The target is a DUF4180 domain-containing protein from Mycetocola.

Target sequence: MRLEEIAEHRVMVLPEIGEYVTTPDGMAELIGSLWGQSVTLVAIPRERLDPEFFRLASGVAGEFLQKLVNYRTPVAIIGDITAEVSASAPLHDFVWESNRGTQVWFEPSLDALRERLRA

Starting nanobody binder: QVQLVESGGGLVQAGGSLRLSCAASGFSIRDHDVAWFRRAPGKEREFVAAIDAIDGNTFYTDSVKGRFTISRDHAKNTVSLQMNSLRPEDTAVYYCATKDPDTQKEYWGQGTRVTVSA

Predicted complex (target, then binder):
């Protein structure tokens, strides 16, 4: 992982290659890495998420994101999810609602995240 | 003012047990995430265990899973780390830490020393 300063944010950017962060072990590693770094937001490539994350009925997204919200860490999911959103009205609505808030964002690319944080 | 004071460290033989305590003042542990970290000689500080404020979910680094247990006592406003089946590689200074839920400012204790002899 790497740290990037964008405007007033200290963003932890996870690598695209690695274990899913949605598993218990992956979550513990993520939680531990947030301490001592003054991280204000985590950018997670979609490749680091169990594919079940995008099927809302699985409960994976709800459980994972709630734990990060409990740790007061905003999260940005990075990557193209057009296919998933097009195939699922619940996911479409969840993404739309999330992007209107301040805790969970879905951005097509890291550059898109940079533009949002600089606005 | 927020303060954390660790206790319970000491010298123990491999295979033994210790229970660390983190006494909190100036805030309620019901409202704050709490974590344990350790620093072995010559190494960087590493994550050991955490317990979240809202759900009480616990998280452990791989090397301590099944041996260490983090728990809270709301009445005493303390967080404990029960350390069983101790190994020489568990030798470190152990720190507890918390985050302010509104500002994310971190507060750290001064540490308690654990030495595990072979």
């Amino acid at each position: 992982m790497r740290l990037e300063e964008i405007a007033e944010h200290r963003v932890m950017v996870l690598p695209e290659i690695g274990e899913y962060v949605t598993t218990p072990d992956g979550m513990a590693e993520l939680i531990g890495s947030l301490w001592g770094q003054s991280v204000t937001l985590v950018a997670i490539p979609r490749e680091r998420l169990d594919p079940e994350f995008f099927r809302l009925a699985s409960g994976v997204a709800g459980e994972f994101l709630q734990k990060l919200v409990n740790y007061r860490t905003p999260v940005a999911i990075i990557g193209d999810i057009t296919a998933e959103v097009s195939a699922s009205a619940p996911l479409h609505d969840f993404v739309w609602e999330s992007n209107r808030g301040t805790q969970v964002w879905f951005e097509p690319s890291l550059d898109a995240l940079r533009e949002r944080l600089r606005a | 003012q927020v303060q954390l004071v660790e206790s319970g460290g000491g010298l123990v033989q491999a295979g033994g047990s210790l229970r660390l305590s983190c006494a909190a003042s100036g805030f309620s542990i019901r409202d704050h995430d709490v974590a344990w970290f350790r620093r072995a000689p010559g190494k960087e500080r590493e994550f050991v265990a955490a317990i979240d404020a809202i759900d009480g979910n616990t998280f452990y680094t791989d090397s301590v899973k099944g041996r260490f247990t983090i728990s809270r006592d709301h009445a005493k406003n303390t967080v404990s780390l029960q350390m069983n089946s101790l190994r020489p590689e568990d030798t470190a200074v152990y720190y507890c830490a918390t985050k302010d839920p509104d500002t994310q400012k971190e507060y750290w204790g001064q540490g308690t020393r654990v030495t595990v002899s072979a």

All structures and outcomes here are computed predictions, and none has been checked by experiment.

## Candidate 1: Q104D

Problem: In the starting binder, our first incumbent, Gln104 of CDR3 rests against target Arg72. What is the verdict on Q104D?

Solution: Strongly detrimental, by prediction. No reliable pose emerges, so contacts cannot explain why a seemingly natural partner for arginine fares so poorly.

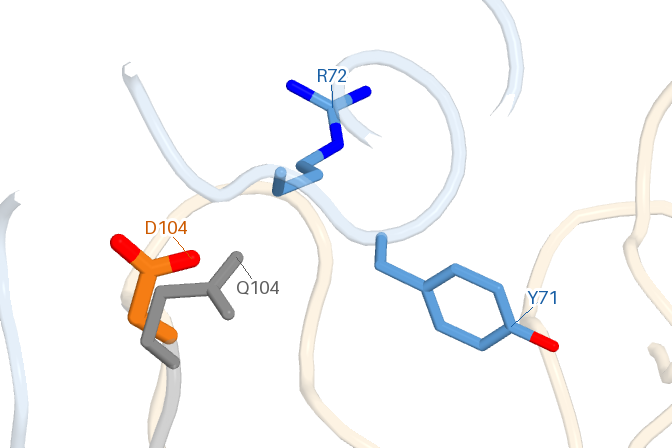
Q104D beside target Tyr71 and Arg72, with the old side chain gray, the new one orange and target residues blue. These views use one predicted model apiece and draw its polar contacts as dashes; the text goes by what most predictions agree on, which may be fewer bonds.

## Candidate 2: A97S

Problem: Binder Ala97, in CDR3, touches target Trp35. After A97S, does the nanobody bind more or less avidly?

Solution: Less avidly, the prediction suggests. The pose is uncertain, but a hydroxyl may be unwelcome against the largely nonpolar tryptophan ring.

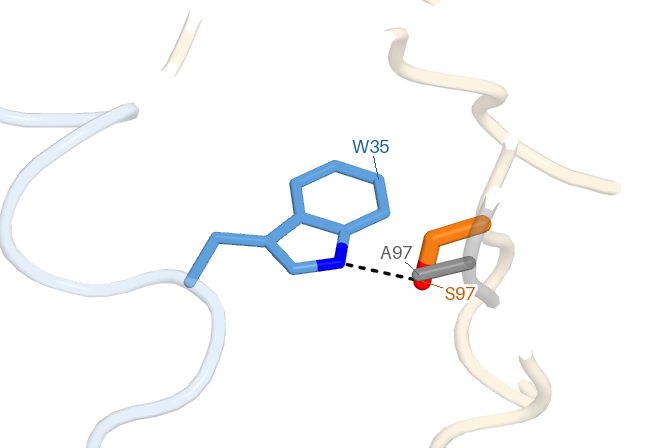
A97S beside target Trp35.

## Candidate 3: D52W

Problem: Binder Asp52, in CDR2, lies against target Tyr71. Keep or toss D52W?

Solution: Toss; predicted binding worsens. There is no trustworthy pose to inspect, though tryptophan may simply be too bulky here.

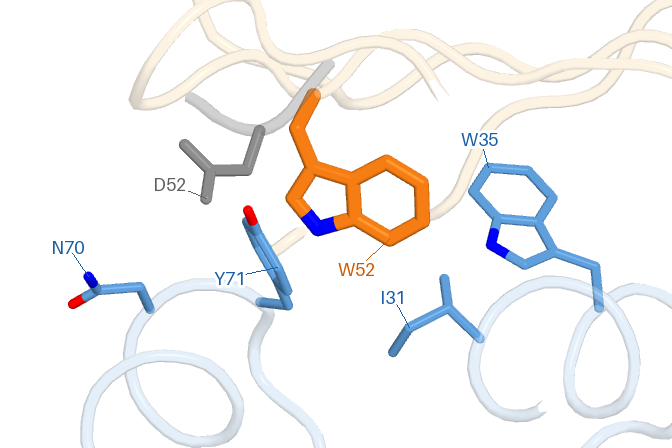
D52W with target Ile31, Trp35, Asn70 and Tyr71.

## Candidate 4: D33N

Problem: Binder Asp33, in CDR1, also contacts target Tyr71. Does D33N gain or lose affinity relative to the incumbent?

Solution: It gains a great deal of predicted affinity and becomes the incumbent. Asn33 retains the tyrosine contact and hydrogen-bonds to the backbone of target Asn70, while binder Asp52 gains its own hydrogen bond to that residue. The likely reason is that an amide can donate a hydrogen bond, which a charged aspartate cannot.

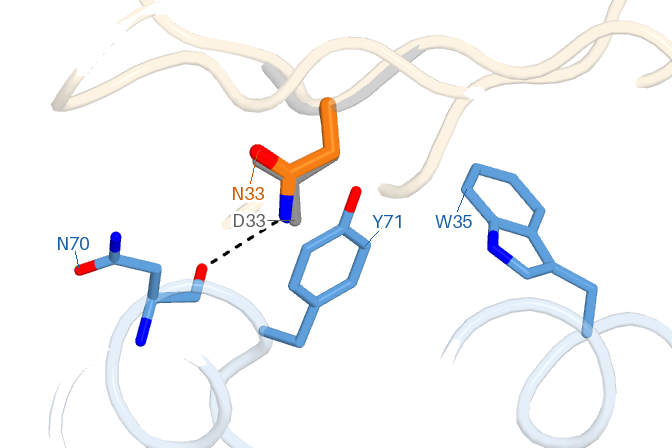
D33N with target Trp35, Asn70 and Tyr71.

## Candidate 5: K99M

Problem: Binder Lys99, in CDR3, lies along target Trp35 and hydrogen-bonds to the backbone of target Leu34. What is the verdict on K99M?

Solution: Highly detrimental, as modelled. Met99 preserves the tryptophan contact but cannot make the hydrogen bond, which may matter in this setting. Other contacts shift too: binder Phe59 leaves target Ile31, while binder Gln104 gains a bond to the backbone of target Arg72.

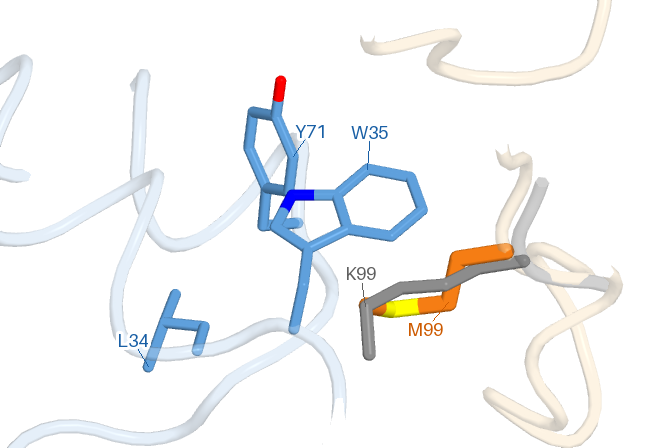
K99M with target Leu34, Trp35 and Tyr71.

## Candidate 6: F59M and E106F

Problem: Binder Phe59, in CDR2, covers the target's helical residues Met27, Ala28, Ile31 and Lys67. Glu106, in CDR3, touches target Trp35 and hydrogen-bonds to the backbone of target Gly36. After F59M and E106F, is binding more or less avid?

Solution: Far less avid, by prediction, and without a dependable pose. Losing either the broad aromatic ring or the hydrogen-bonding carboxylate could be responsible.

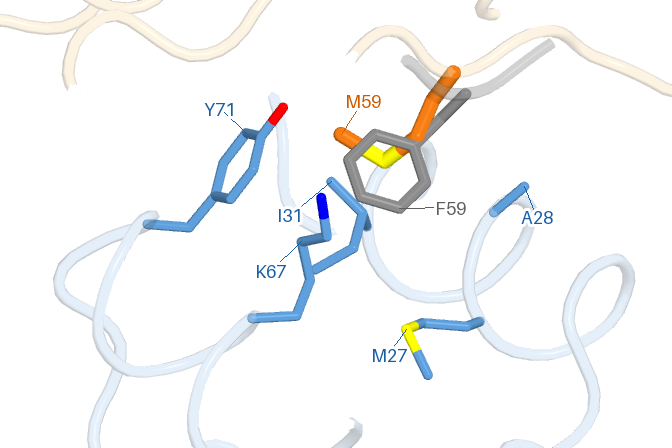
F59M with target Met27, Ala28, Ile31, Lys67 and Tyr71.

## Candidate 7: A50M

Problem: Binder Ala50, in CDR2, only grazes target Ile31 and Tyr71. Is A50M one to keep or toss?

Solution: Toss; computed binding worsens sharply. Met50 does reach target Tyr71, as does binder Phe59. However, Phe59 leaves target Ala28, and binder Lys99 loses its bond to the target backbone. The longer side chain probably disturbs the surrounding fit.

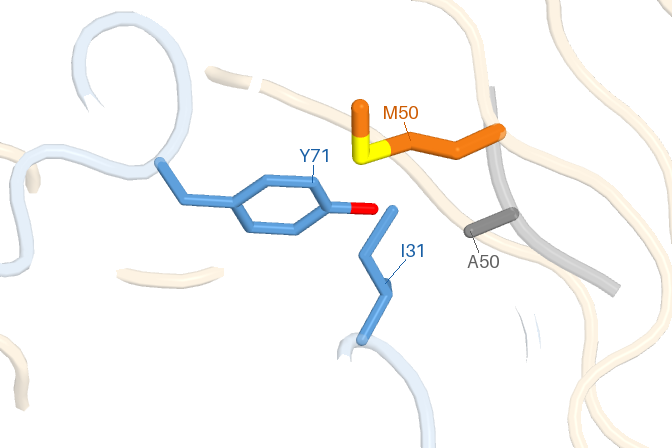
A50M beside target Ile31 and Tyr71.

## Candidate 8: K99L

Problem: Binder Lys99 still engages target Trp35 and the backbone of target Leu34. Does K99L gain or lose affinity?

Solution: It loses predicted affinity heavily. Like methionine, Leu99 touches the tryptophan but forfeits the hydrogen bond. Binder Asp52 also trades its bond to target Asn70 for one to Tyr71 and a salt bridge with Lys67. Nonpolar contact seems insufficient to replace lysine in this incumbent.

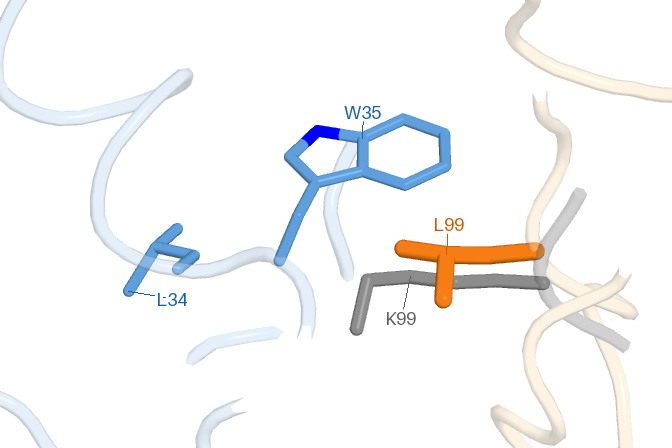
K99L beside target Leu34 and Trp35.

## Candidate 9: V34S

Problem: Binder Val34, in CDR1, makes only glancing contact with target Trp35. What is the verdict on V34S?

Solution: Beneficial, by prediction, so it joins D33N in the incumbent. Ser34 itself stays peripheral, but binder Asn33 now meets target Trp35. In CDR3, Asp102 forms a salt bridge with target Arg72, Pro101 loses its backbone bond to that arginine, and Gln104 bonds to the backbone of target Tyr71. The benefit is probably indirect, through how the loops settle.

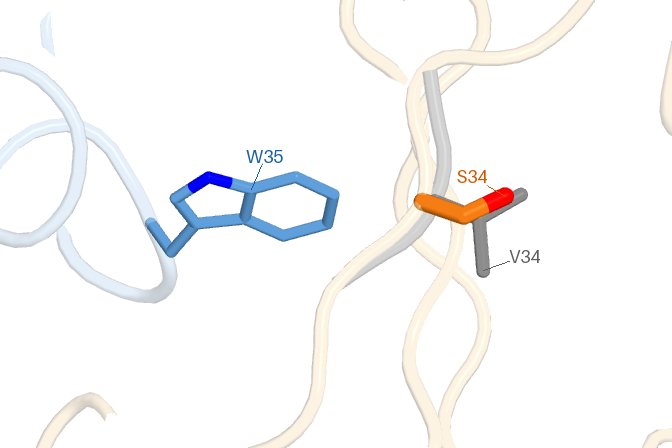
V34S beside target Trp35.

## Candidate 10: K99I and D102Q

Problem: Binder Lys99 holds target Leu34 and Trp35, while binder Asp102 pairs with target Arg72. After K99I and D102Q, does the nanobody bind more or less avidly?

Solution: Much less avidly, the prediction indicates. Ile99 keeps only the tryptophan contact, Gln102 scarcely reaches the arginine, and binder Asp52 lets go of target Asn70. New polar contacts elsewhere apparently fail to compensate, though the loss cannot be assigned to either substitution alone.

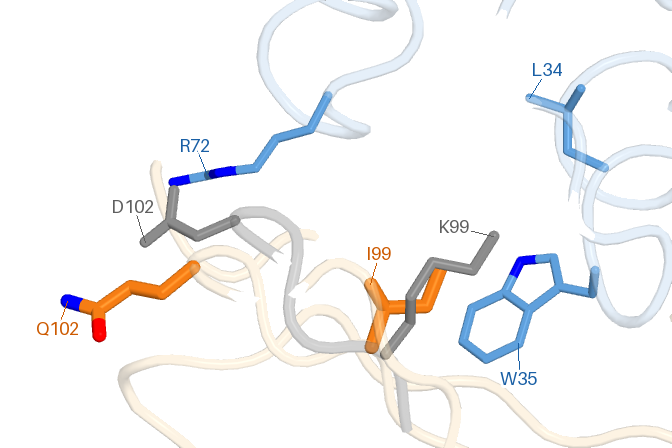
K99I and D102Q with target Leu34, Trp35 and Arg72.

## Candidate 11: S34Y and D52Q

Problem: Binder Ser34 skims target Trp35. Binder Asp52 touches target Asn70 and Tyr71, hydrogen-bonding to the former. Keep or toss S34Y with D52Q?

Solution: Toss; modelled binding is far weaker. Tyr34 adds little contact, and Gln52 bonds to the backbone of target Asn70 while binder Asn33 loses its bond there. Binder Gln104 also loses its bond to target Tyr71. The longer Gln52 may displace Asn33, but the bulky Tyr34 could contribute too.

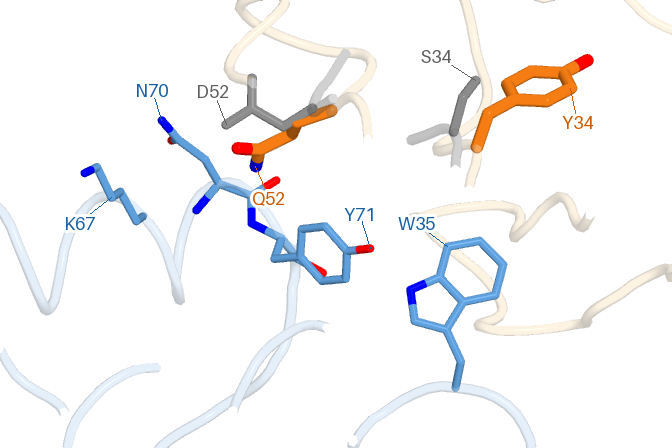
D52Q and S34Y with target Trp35, Lys67, Asn70 and Tyr71.

## Candidate 12: A97F

Problem: Binder Ala97 offers target Trp35 just a methyl group. Does A97F gain or lose affinity against the incumbent?

Solution: It loses computed affinity. Phe97 reaches both target Trp35 and Gly36, yet binder Asn33 and Asp52 lose their hydrogen bonds to target Asn70. Together with A97S, this suggests a position suited to something both small and nonpolar.

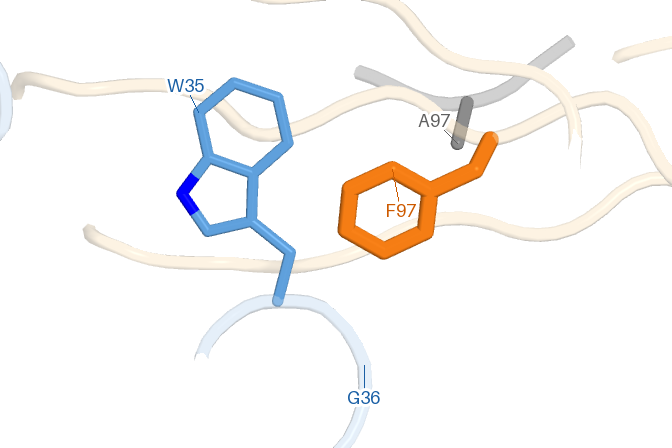
A97F beside target Trp35 and Gly36.

## Candidate 13: A35F

Problem: Binder Ala35, in CDR1, also sits against target Trp35. What is the verdict on A35F?

Solution: Severely detrimental, by prediction. No convincing pose results, but a phenyl ring plausibly takes up the space the tryptophan needs.

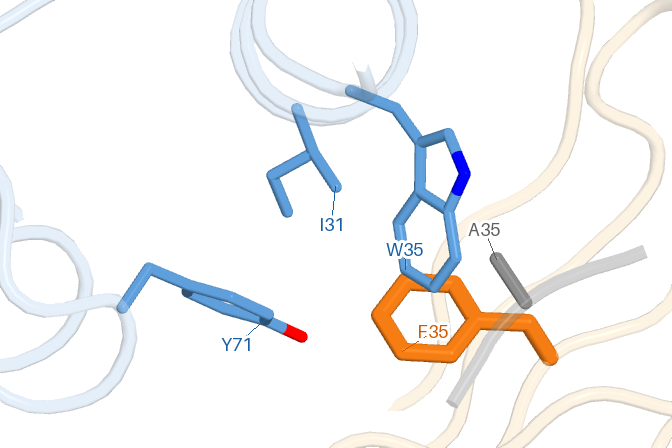
A35F with target Ile31, Trp35 and Tyr71.

## Candidate 14: D52Q and A97V

Problem: Binder Asp52 contacts target Asn70 and Tyr71, and binder Ala97 contacts target Trp35. After D52Q and A97V, is binding more or less avid?

Solution: Far less avid, as computed. Val97 still touches the tryptophan, while Gln52 bonds to the backbone of target Lys67. Binder Asn33 and Gln104 lose the same bonds as in candidate 11. That repetition casts suspicion on the shared D52Q, although neither candidate isolates it.

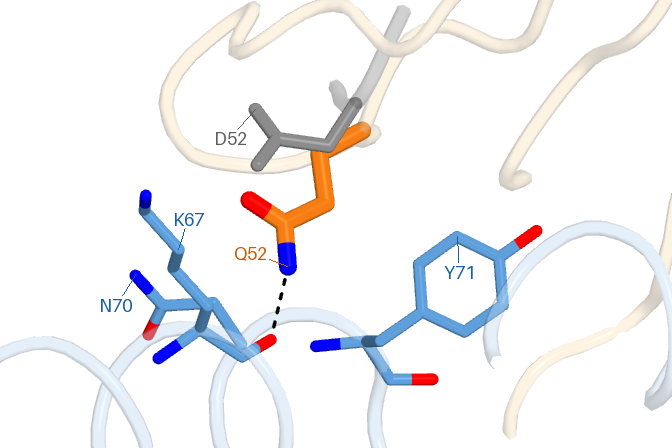
D52Q with target Lys67, Asn70 and Tyr71.

## Candidate 15: Q104Y

Problem: Binder Gln104 now hydrogen-bonds to the backbones of target Tyr71 and Arg72. Keep or toss Q104Y?

Solution: Toss; expected binding falls steeply. Tyr104 gives up both bonds and leans on target Thr40, while binder Asn33 and Asp52 lose their bonds to target Asn70. The rigid ring may fit poorly beside the target's Arg72 loop.

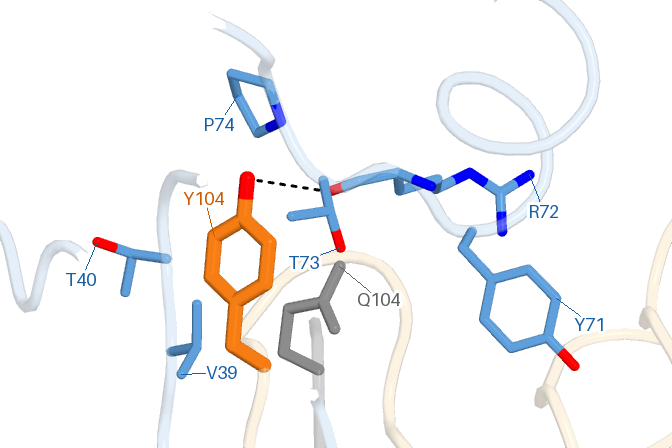
Q104Y with target Thr40, Tyr71, Arg72 and their neighbors.

## Candidate 16: S34G and K99M

Problem: Binder Ser34 brushes target Trp35, while binder Lys99 lies against that ring and bonds to target Leu34. Does combining S34G and K99M gain or lose affinity?

Solution: Neither; predicted affinity is roughly conserved, and the incumbent stays. Gly34 remains peripheral, and Met99 touches target Trp35 and Tyr71. Since K99M is costly alongside binder Val34, flexible glycine may let methionine settle more favorably. The need for lysine appears to depend on its surroundings.

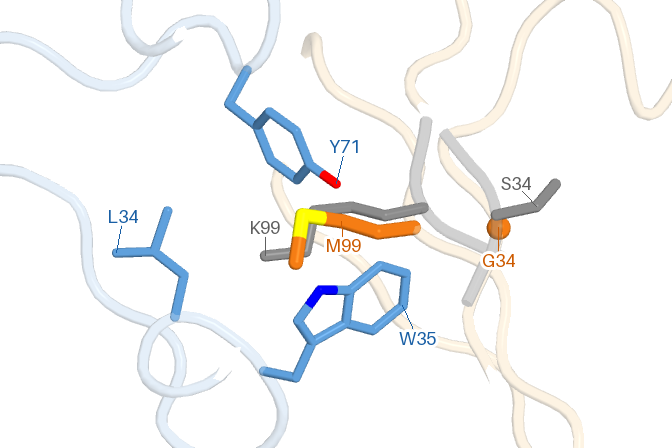
K99M and S34G with target Leu34, Trp35 and Tyr71.

## Candidate 17: S34L

Problem: Binder Ser34 sits at the fringe of target Trp35. What is the verdict on S34L?

Solution: About neutral, by prediction, so serine stays. Leucine is just as peripheral. Binder Asp102 loses its salt bridge with target Arg72, while binder Pro101 and Gln104 recover their earlier contacts with it. The bridge therefore seems dispensable, and direct contacts do not explain why serine and leucine both outrank valine.

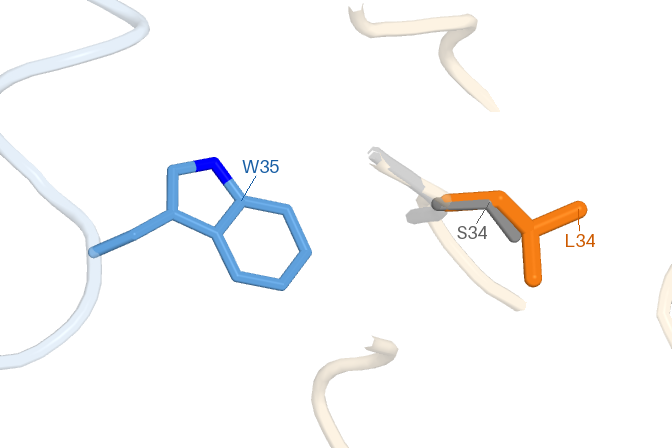
S34L beside target Trp35.

## Candidate 18: P101I and Q104M

Problem: Binder Pro101 rests on target Arg72, and binder Gln104 bonds to the backbones of target Tyr71 and Arg72. After P101I and Q104M, does the nanobody bind more or less avidly?

Solution: More avidly, the prediction suggests, and both substitutions enter the incumbent. The backbone of Ile101 hydrogen-bonds to target Arg72, and Met104 lies against that arginine, although binder Asp102 loses its salt bridge. Flexible methionine may suit arginine's hydrocarbon stretch, and replacing proline may free the loop, but their contributions cannot be separated.

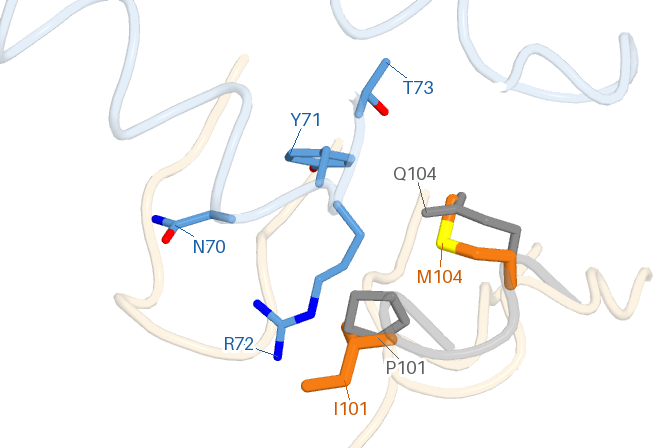
Q104M and P101I with target Asn70, Tyr71, Arg72 and Thr73.

## What this target wants

The best design carries D33N, V34S, P101I and Q104M. It is predicted to bind far better than the start, with a confidently modelled interface.

Final sequence: QVQLVESGGGLVQAGGSLRLSCAASGFSIRDHNSAWFRRAPGKEREFVAAIDAIDGNTFYTDSVKGRFTISRDHAKNTVSLQMNSLRPEDTAVYYCATKDIDTMKEYWGQGTRVTVSA

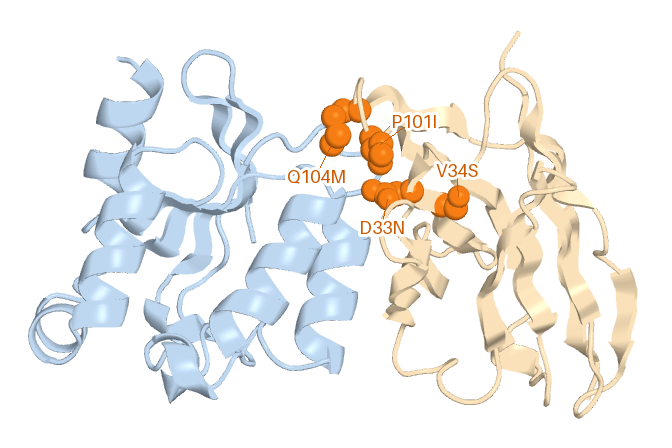
The final complex, with the target pale blue, the binder pale orange and side chains that differ from the start as orange spheres.

The predictions favor leaving room for target Trp35, with alanines at binder positions 35 and 97 and framework Phe37 alongside. Binder Lys99 and Glu106 touch the same ring while hydrogen-bonding to the neighboring target backbone. Nonpolar replacements at 99 fare badly, except for methionine paired with Gly34.

At target Asn70 and Tyr71, the predictions favor short polar side chains: binder Asp52, Asp55 and especially the neutral Asn33. At target Arg72, they favor binder Ile101 with Met104. Binder position 34 seems to act indirectly, with serine and leucine comparable. On the target's helical surface, the best design retains aromatic Phe47 and Phe59, plus a salt bridge from Lys65 to target Asp25.

The predictions disfavor extra bulk at binder positions 35, 50, 52 and 97, serine at 97, and aspartate or tyrosine at 104. They also argue against adding local contact at the expense of the hydrogen bonds to target Asn70.